The target is a HicB family protein from the Parcubacteria group, possibly just one domain of it.

Target sequence: MSQEILFTTQIKQDGNMFVAYSPEFDVSSCGRSVSEASKNLKDAMIGFLESARERGVLREILEEAGYSVGETGNHQLHAPKFFMFEDTMIPLQYA

Starting nanobody, numbered sequentially along the chain: QVQLQESGGGLVQAGGSLRLSCAASGSIYSALFMDWDRQAPGKQRELVATILKKGLKHYADSVKGRFTISRDNAKNTVYLQMNSLKPEDTAVYYCNALDLDGSHGGPTYWGQGTQVTVSS

In silico complex, binder last:
């Protein structure tokens, strides 16, 4: 039975490039556009997870990232959801 | 192109220890996996240990508890500490990496290997 996995894509601009990042697996990629960076991250993630399977570590990686592995009938694997993102301000004394 | 060079092999008596090193000619920060494999004469190459970029480690059952893999990104080096060595650990040990230069699906890099011989 084939399964699908959902992972978070965080994209930031770095100069003329966009960097896409998966916090669940610490995998990143880049591209000349948001769309390209996202596609490249997807491709990298496919390769990473396949390589983890070939090495016999896929279950361990998924569990460490918070995925519930092995539940019967679950077609989509989810990590715990991010609850919120916010900017937090604190004073900085550096000179 | 990043190259890998293994070292630290040699002849050791059963129960002894060796530390293998895999020095890279460039940064190993991007490598998603860095592995140690081994191949004994007439046998298929087998995965001994792998370490992920995030630091997760995996070992073949035959070496669990005796071998430890580690990576030092600042020195661009991966290590294999081998303790309680047995004659069946005799093999050529190879280091390799996936995605070493940050290319998706980038080439796996292999060195020439380092011979480990464990006498009884």
């Amino acid at each position: 039975m084939s399964q699908e996995i959902l992972f978070t894509t965080q994209i930031k601009q770095d100069g003329n490039m966009f960097v896409a990042y998966s916090p669940e697996f610490d995998v990143s990629s880049c591209g000349r556009s948001v769309s390209e960076a996202s596609k490249n991250l997807k491709d990298a993630m496919i390769g990473f997870l396949e390589s983890a399977r070939e090495r016999g570590v896929l279950r361990e990686i998924l569990e460490e990232a918070g995925y519930s592995v092995g539940e019967t009938g679950n077609h989509q694997l989810h990590a715990p959801k991010f609850f919120m993102f916010e900017d937090t301000m604190i004073p900085l004394q550096y000179a | 192109q990043v190259q890998l060079q293994e070292s630290g092999g040699g002849l050791v008596q059963a129960g002894g220890s060796l530390r293998l090193s895999c020095a890279a000619s460039g940064s190993i920060y991007s490598a998603l996996f860095m592995d140690w494999d081994r191949q004994a004469p007439g046998k298929q190459r087998e995965l001994v240990a792998t370490i992920l970029k995030k630091g997760l480690k995996h070992y073949a059952d035959s070496v669990k508890g005796r071998f430890t893999i580690s990576r030092d990104n600042a020195k661009n080096t991966v290590y294999l500490q081998m303790n309680s060595l047995k004659p069946e650990d005799t093999a050529v040990y190879y280091c390799n990496a996936l995605d070493l230069d940050g290319s998706h699906g980038g080439p796996t890099y292999w060195g020439q290997g380092t011979q480990v011989t464990v006498s009884s």

Nothing here has been tested at the bench, so all structures and changes in binding are computed predictions.

The first variant is Phe33Lys/Leu98Phe/His104Tyr. The binder's Phe33, in CDR1, rests against target Phe48, Ser51, Ala52 and Arg55. In CDR3, Leu98 grazes target Ser51 and Arg55, and His104 meets Ser29 and Ala44. The variant is predicted to bind more weakly than the starting design, which remains the reference. It cannot be docked reliably. Putting a charge against target Phe48 and near Arg55 is a plausible cause, though the mutations are not separated.

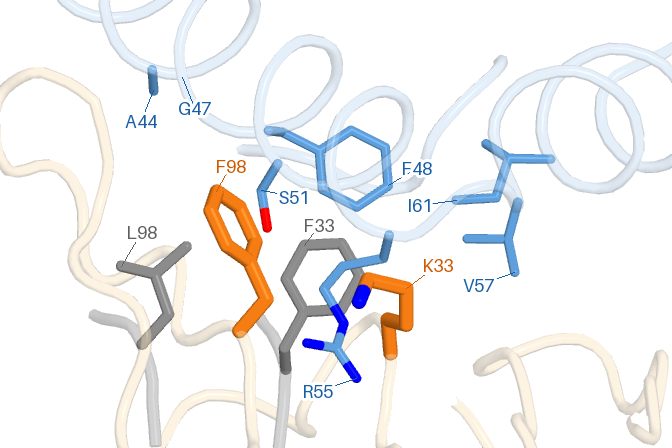
Phe33Lys and Leu98Phe near target Phe48, Ser51 and Arg55, with old side chains gray, new ones orange and target residues blue. The close-ups each come from a single predicted structure, whose polar contacts are dashed; the text counts only contacts that most of the models share.

Next is His58Asn/Gly106Leu. His58 in CDR2 touches target Val57, while Gly106 in CDR3 has no lasting contact. Predicted binding is tighter, and this becomes the reference. Asn58 keeps Val57 and hydrogen bonds to the target backbone at Arg55 and Gly56, while Leu106 covers Ala44 and Gly47, small helix residues that leave room for it. Either gain could outweigh the lost hydrogen bond from binder Lys54 to the target's Glu24 backbone.

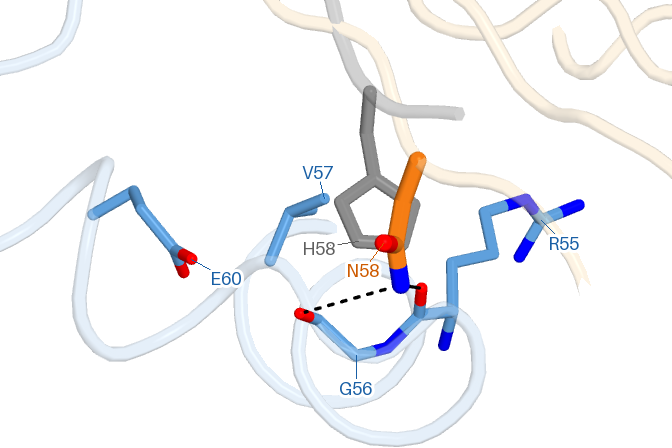
His58Asn beside target Arg55, Gly56 and Val57.

Phe33Leu alone changes the ring lying on the target helix from Phe48 to Arg55. The model expects weaker binding, so Phe33 stays. With no trustworthy pose, one can only infer that leucine fits this patch less well despite being hydrophobic.

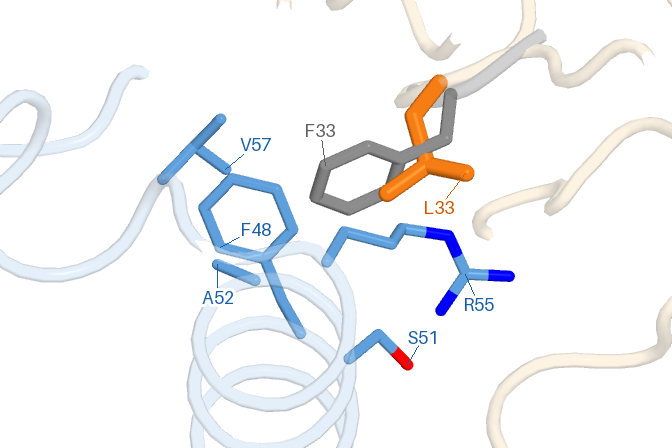
Phe33Leu with target Phe48, Ser51, Ala52 and Arg55.

Phe33Ile/Ser103Trp alters the same ring along with a CDR3 serine that brushes target Ser29, Cys30 and Asn40. Predicted binding is about the same, and the reference stands. Ile33 keeps Phe48, Ser51 and Arg55 but loses Ala52, and Trp103 spreads over target Met17, Cys30, Gly31 and Arg32. The tryptophan may offset a loss at 33, or isoleucine may simply be tolerated.

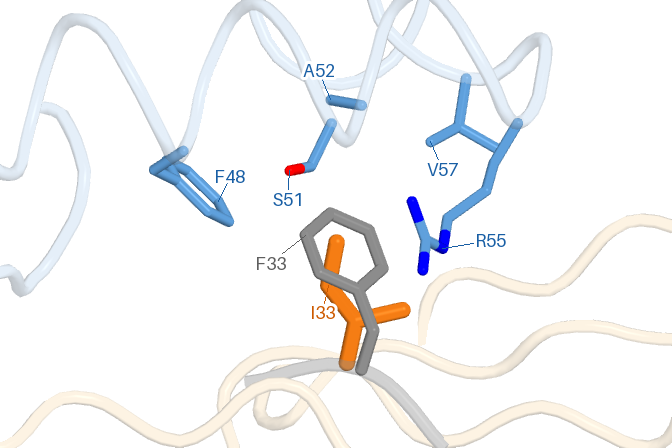
Phe33Ile with target Phe48, Ser51, Ala52 and Arg55.

In Leu52Pro/Leu100Ser, the CDR2 leucine starts against target Val57 and Ile61, and the CDR3 leucine skims Val27 to Ser29 and Ala44. The model sees no real change, so neither mutation is kept. Pro52 pulls back as binder Phe33 reaches Val57 and Ile61. Ser100 bonds to the target's Ser28 backbone and binder Lys53 pairs with Asp26, but Asn58 loses its bond to Gly56. Gains and losses seem to cancel.

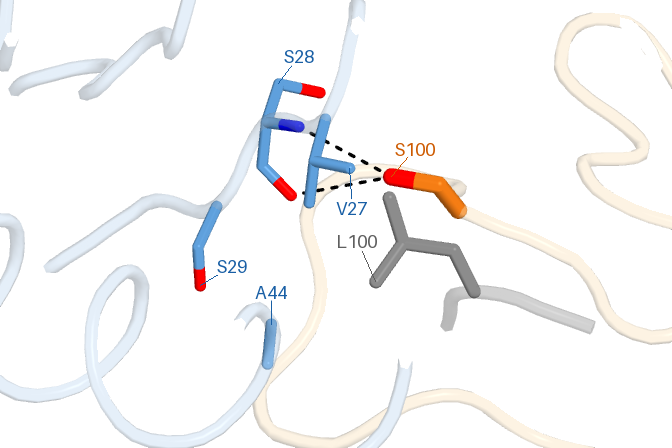
Leu100Ser near target Val27, Ser28, Ser29 and Ala44.

Leu56Ile/His104Asn replaces a CDR2 residue touching target Glu60 and Ile61 and a CDR3 residue now touching Asn40. This pair is predicted to bind more tightly and is carried forward. Ile56 adds target Val57 and Glu64, and Asn104 adds Ser29. The branched isoleucine may fit the helix better, and a small amide may suit its polar neighbors.

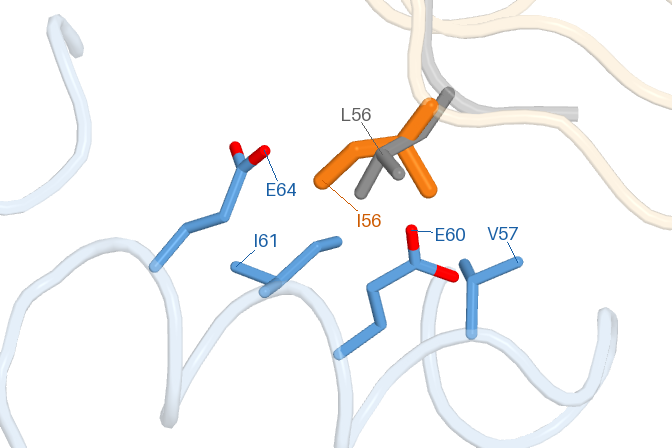
Leu56Ile against target Val57, Glu60, Ile61 and Glu64.

Leu52Ser shrinks a binder side chain that leans on target Ile61. Tighter binding is predicted, making this the new reference. Ser52 hardly reaches Ile61, but binder Phe33 now does, while framework Leu47 lets go of target Arg55. The serine probably makes room for the ring. Proline allowed a similar shift without a net gain, though alongside another mutation.

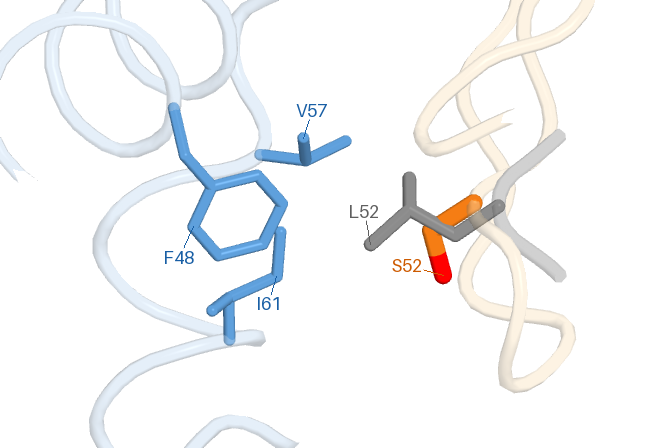
Leu52Ser near target Phe48, Val57 and Ile61.

Lys54Arg/Pro107Val swaps a CDR2 lysine lying against target Glu64 and a CDR3 proline away from the interface. The prediction is essentially unchanged, and neither is adopted. Arg54 offers the same charge to the same glutamate, and Val107 stays out of contact.

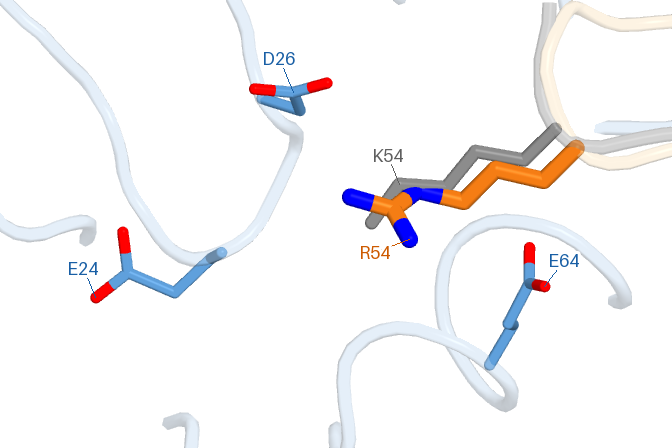
Lys54Arg with target Glu24, Asp26 and Glu64.

Leu32Trp/Asn58Trp enlarges a CDR1 residue on target Phe48 and the asparagine bonded to the Arg55 backbone. Predicted binding weakens, and the pair is dropped. Trp32 extends to target Ala44 and Gly47, but binder Leu106 loses Gly47 and Asn104 loses Asn40. Trp58 touches Gly56 and Val57 without the hydrogen bond. The added bulk seems to displace useful contacts.

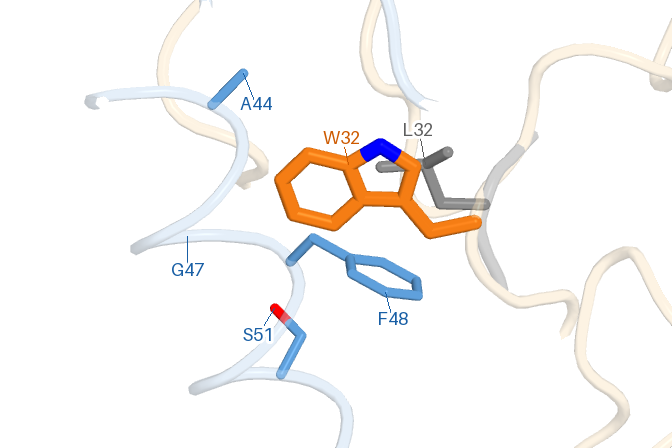
Leu32Trp over target Ala44, Gly47 and Phe48.

In Ile28Thr/Lys54Arg/Gly102Ser, binder Ile28 in CDR1 has no regular partner, Lys54 meets target Glu64, and Gly102 in CDR3 just reaches Cys30. The variant is expected to bind more weakly and is set aside. The mutated sites keep much the same contacts, but Asn104 leaves target Asn40. Since Arg54 looked harmless before, suspicion falls on the other two.

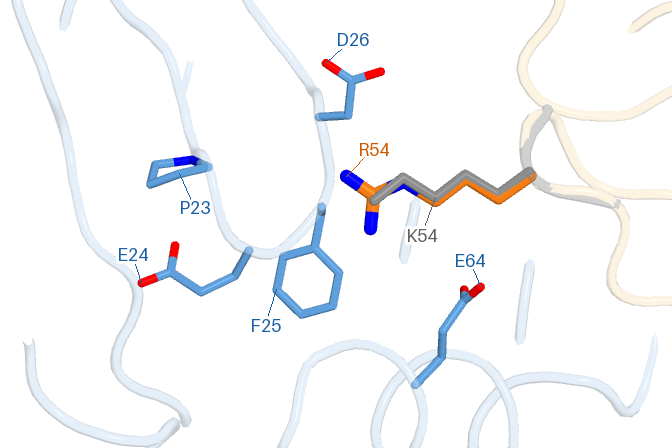
Lys54Arg with target Glu24, Phe25, Asp26 and Glu64.

Lys54Arg/Ile56Met/Leu100Lys combines that arginine with changes to Ile56, which spans target Val57 to Glu64, and Leu100, now on Ala44. Predicted binding is far weaker, so the reference holds. Met56 misses Val57, Lys100 leaves Ala44 and only brushes Ser28 and Ser29, and Asn104 again loses Asn40. Lost hydrophobic contact at either site could be responsible.

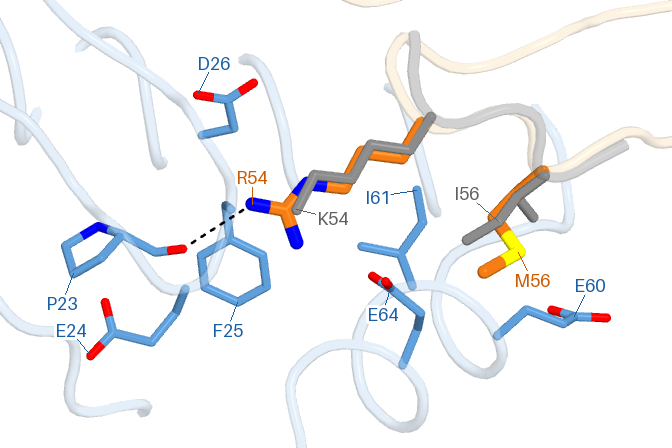
Ile56Met and Lys54Arg near target Asp26, Glu60, Ile61 and Glu64.

Phe33Tyr/Lys54Tyr adds a hydroxyl to the ring, whose contacts now include target Val57 and Ile61, and replaces the lysine by Glu64. The model predicts much weaker binding, and both are discarded. Tyr33 bonds to the backbone of target Phe48 and Ala52 but loses Val57. Tyr54 turns to Phe25, Phe48 and Ile61, bonding to the Phe25 backbone, and binder Ile56 loses Glu64. Burying hydroxyls in this hydrophobic patch may cost more than the new bonds repay.

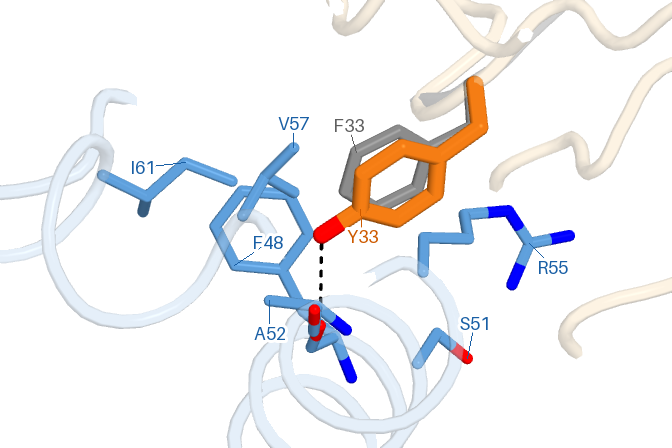
Phe33Tyr among target Phe48, Ala52, Arg55, Val57 and Ile61.

Lys54Asn/Asn104Lys changes the Glu64 neighbor and an asparagine that touches target Asn40 and hydrogen bonds to Ser29 and Cys30. Predicted binding holds level, and the reference is retained. Asn54 only grazes Glu64, Lys104 finds no stable partner, and binder Leu47 regains Arg55. The contacts do not explain why these losses cost so little.

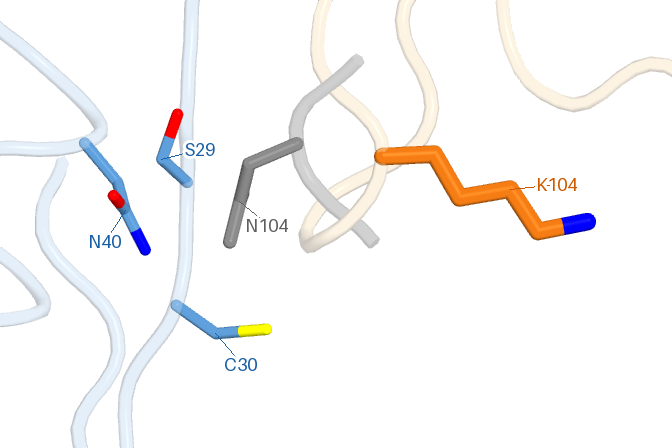
Asn104Lys near target Ser29, Cys30 and Asn40.

Ala31Ile/Lys54Arg/Thr108Asp pairs the arginine swap by target Glu64 with changes at CDR1 and CDR3 positions that lack persistent contacts. It is predicted to bind more tightly and takes over as the reference. Ile31 stays off the target, Arg54 keeps Glu64, and Asp108 edges toward Arg55, a complementary charge. New hydrogen bonds join binder Tyr29 to target Ser28, Gly102 to Cys30 through their backbones, and Ser103 to Asn40. The loops may be better seated, though no single mutation can claim the credit.

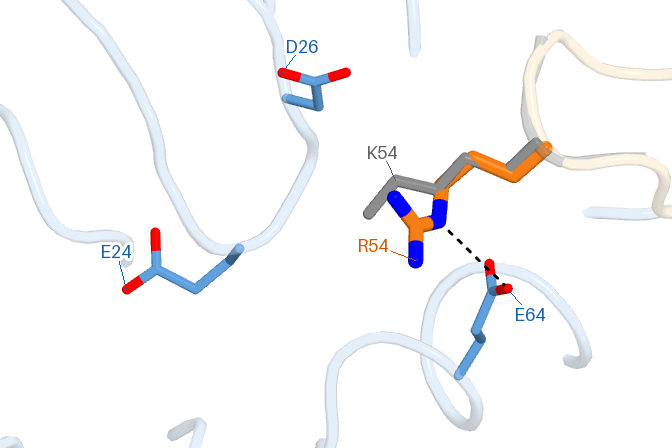
Lys54Arg alongside target Glu24, Asp26 and Glu64.

Gly102Ser now changes only the glycine that bonds to the target's Cys30 backbone. Binding is modelled as weaker, so glycine stays. That bond disappears, along with those from binder Tyr29 and Ser103 to target Ser28 and Asn40, although Leu100 picks up Ser28 and Ala44. The loop probably needs glycine's flexibility or small size to lie along the strand.

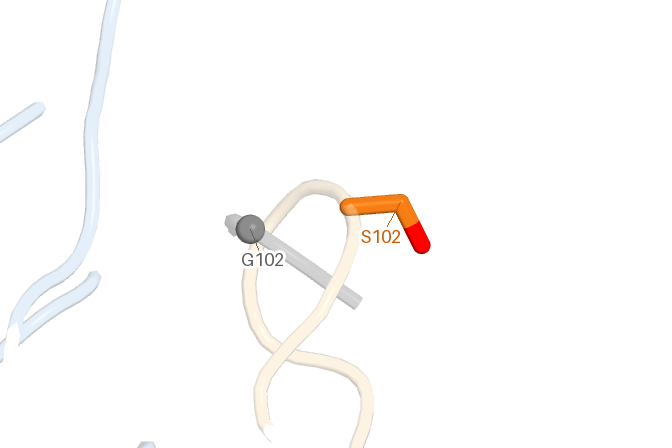
Gly102Ser, with no target residue close enough to draw.

Asp101Thr alters a CDR3 residue with no consistent target contact. The prediction is weaker binding, and Asp101 is kept. Thr101 brushes target Ser28, while binder Ser103 loses its bonds to Ser29 and Asn40, and Asn104 leaves Asp43. The aspartate may help shape the loop.

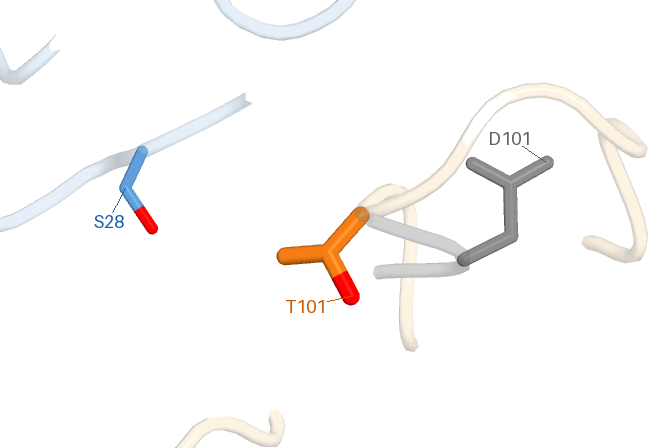
Asp101Thr near target Ser28.

Ile28Thr on its own revisits the CDR1 position that sits off the target. It is predicted to bind more weakly and is not taken up. Thr28 makes no contact either, yet binder Tyr29, Leu100 and Ser103 lose target Ser28, Val27 and Asn40, respectively. Ile28 plausibly supports the loops from within the nanobody.

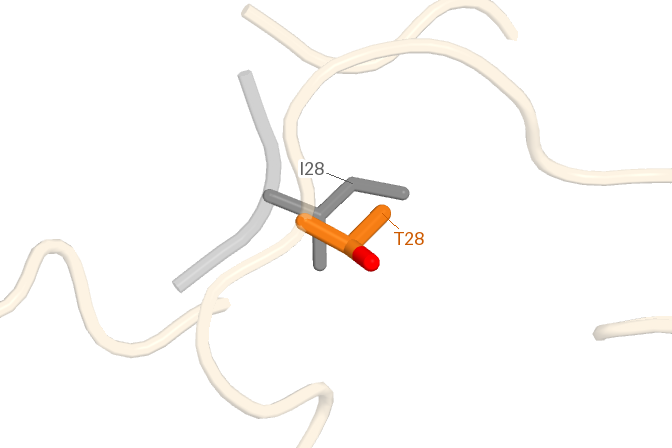
Ile28Thr, with no target residue within drawing range.

In Tyr29Ser/Lys57Thr/Ser103Asp, binder Tyr29 starts bonded to target Ser28, Lys57 in CDR2 skims Val57, and Ser103 bonds to Ser29 and Asn40. Predicted binding falls, leaving the reference in place. Ser29 and Asp103 of the binder both lose contact, Gly102 loses its Cys30 bond, and Leu100 shifts from Val27 to Gly47 and Phe48. CDR3 appears to slip off the strand.

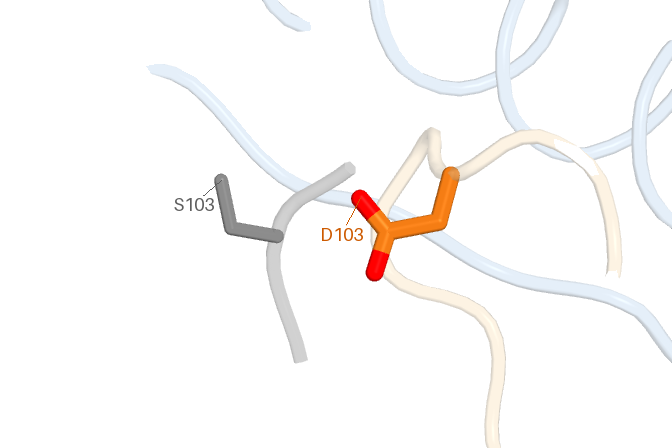
Ser103Asp, with the old binder overlaid on the new pose and no target residue near enough to draw.

Tyr29Ser/Lys57Thr changes the same partners of target Ser28 and Val57 but keeps Ser103. Weaker binding is again predicted, and the pair is rejected, so the preceding loss need not have come from Asp103. Thr57 still only skims the target, whereas the Ser28 bond is gone, as are Leu100's contact with Val27 and Gly102's bond to Cys30. Losing the tyrosine is the likelier cause.

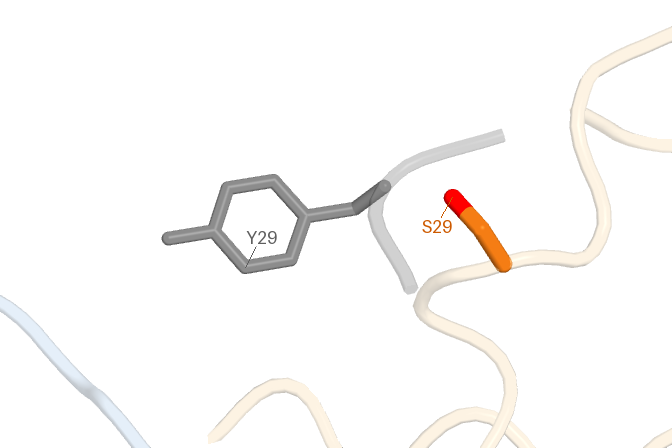
Tyr29Ser, with the old binder overlaid on the new pose and no target residue drawn.

The best design carries Ala31Ile/Leu52Ser/Lys54Arg/Leu56Ile/His58Asn/His104Asn/Gly106Leu/Thr108Asp. It is predicted to bind far more tightly than the start, with moderate confidence in the modelled interface.

Final sequence: QVQLQESGGGLVQAGGSLRLSCAASGSIYSILFMDWDRQAPGKQRELVATISKRGIKNYADSVKGRFTISRDNAKNTVYLQMNSLKPEDTAVYYCNALDLDGSNGLPDYWGQGTQVTVSS

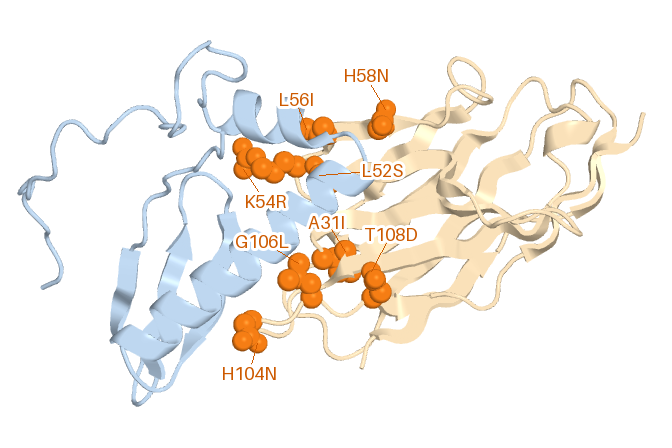
The final complex, with the target pale blue, the binder pale orange and side chains that differ from the start as orange spheres.

The predictions favor hydrophobic cover on the target's helices: binder Phe33 between Phe48 and Ile61, given room by a small Ser52, with Leu32 on Phe48, Ile56 along Val57 to Glu64, and Leu106 over Ala44 and Gly47. Around these, binder Asp35 forms a salt bridge with target Arg55, Asn58 bonds to its backbone, and Lys53 pairs with Asp26. Position 54 appears to accept lysine, arginine or asparagine.

Along the target's Val27 to Cys30 strand and nearby Asn40 and Asp43, the model favors binder Tyr29, Leu100, Gly102 and small polar residues at 103 and 104, though those last two show some tolerance. Keep binder Ile28 and Asp101 even though neither holds the target directly. Avoid leucine at 33 and serine at 102, and be wary of the mutations that lowered predicted binding in combination, notably lysine or tyrosine at 33, tyrosine at 54, tryptophan at 32 or 58, methionine at 56 and lysine at 100.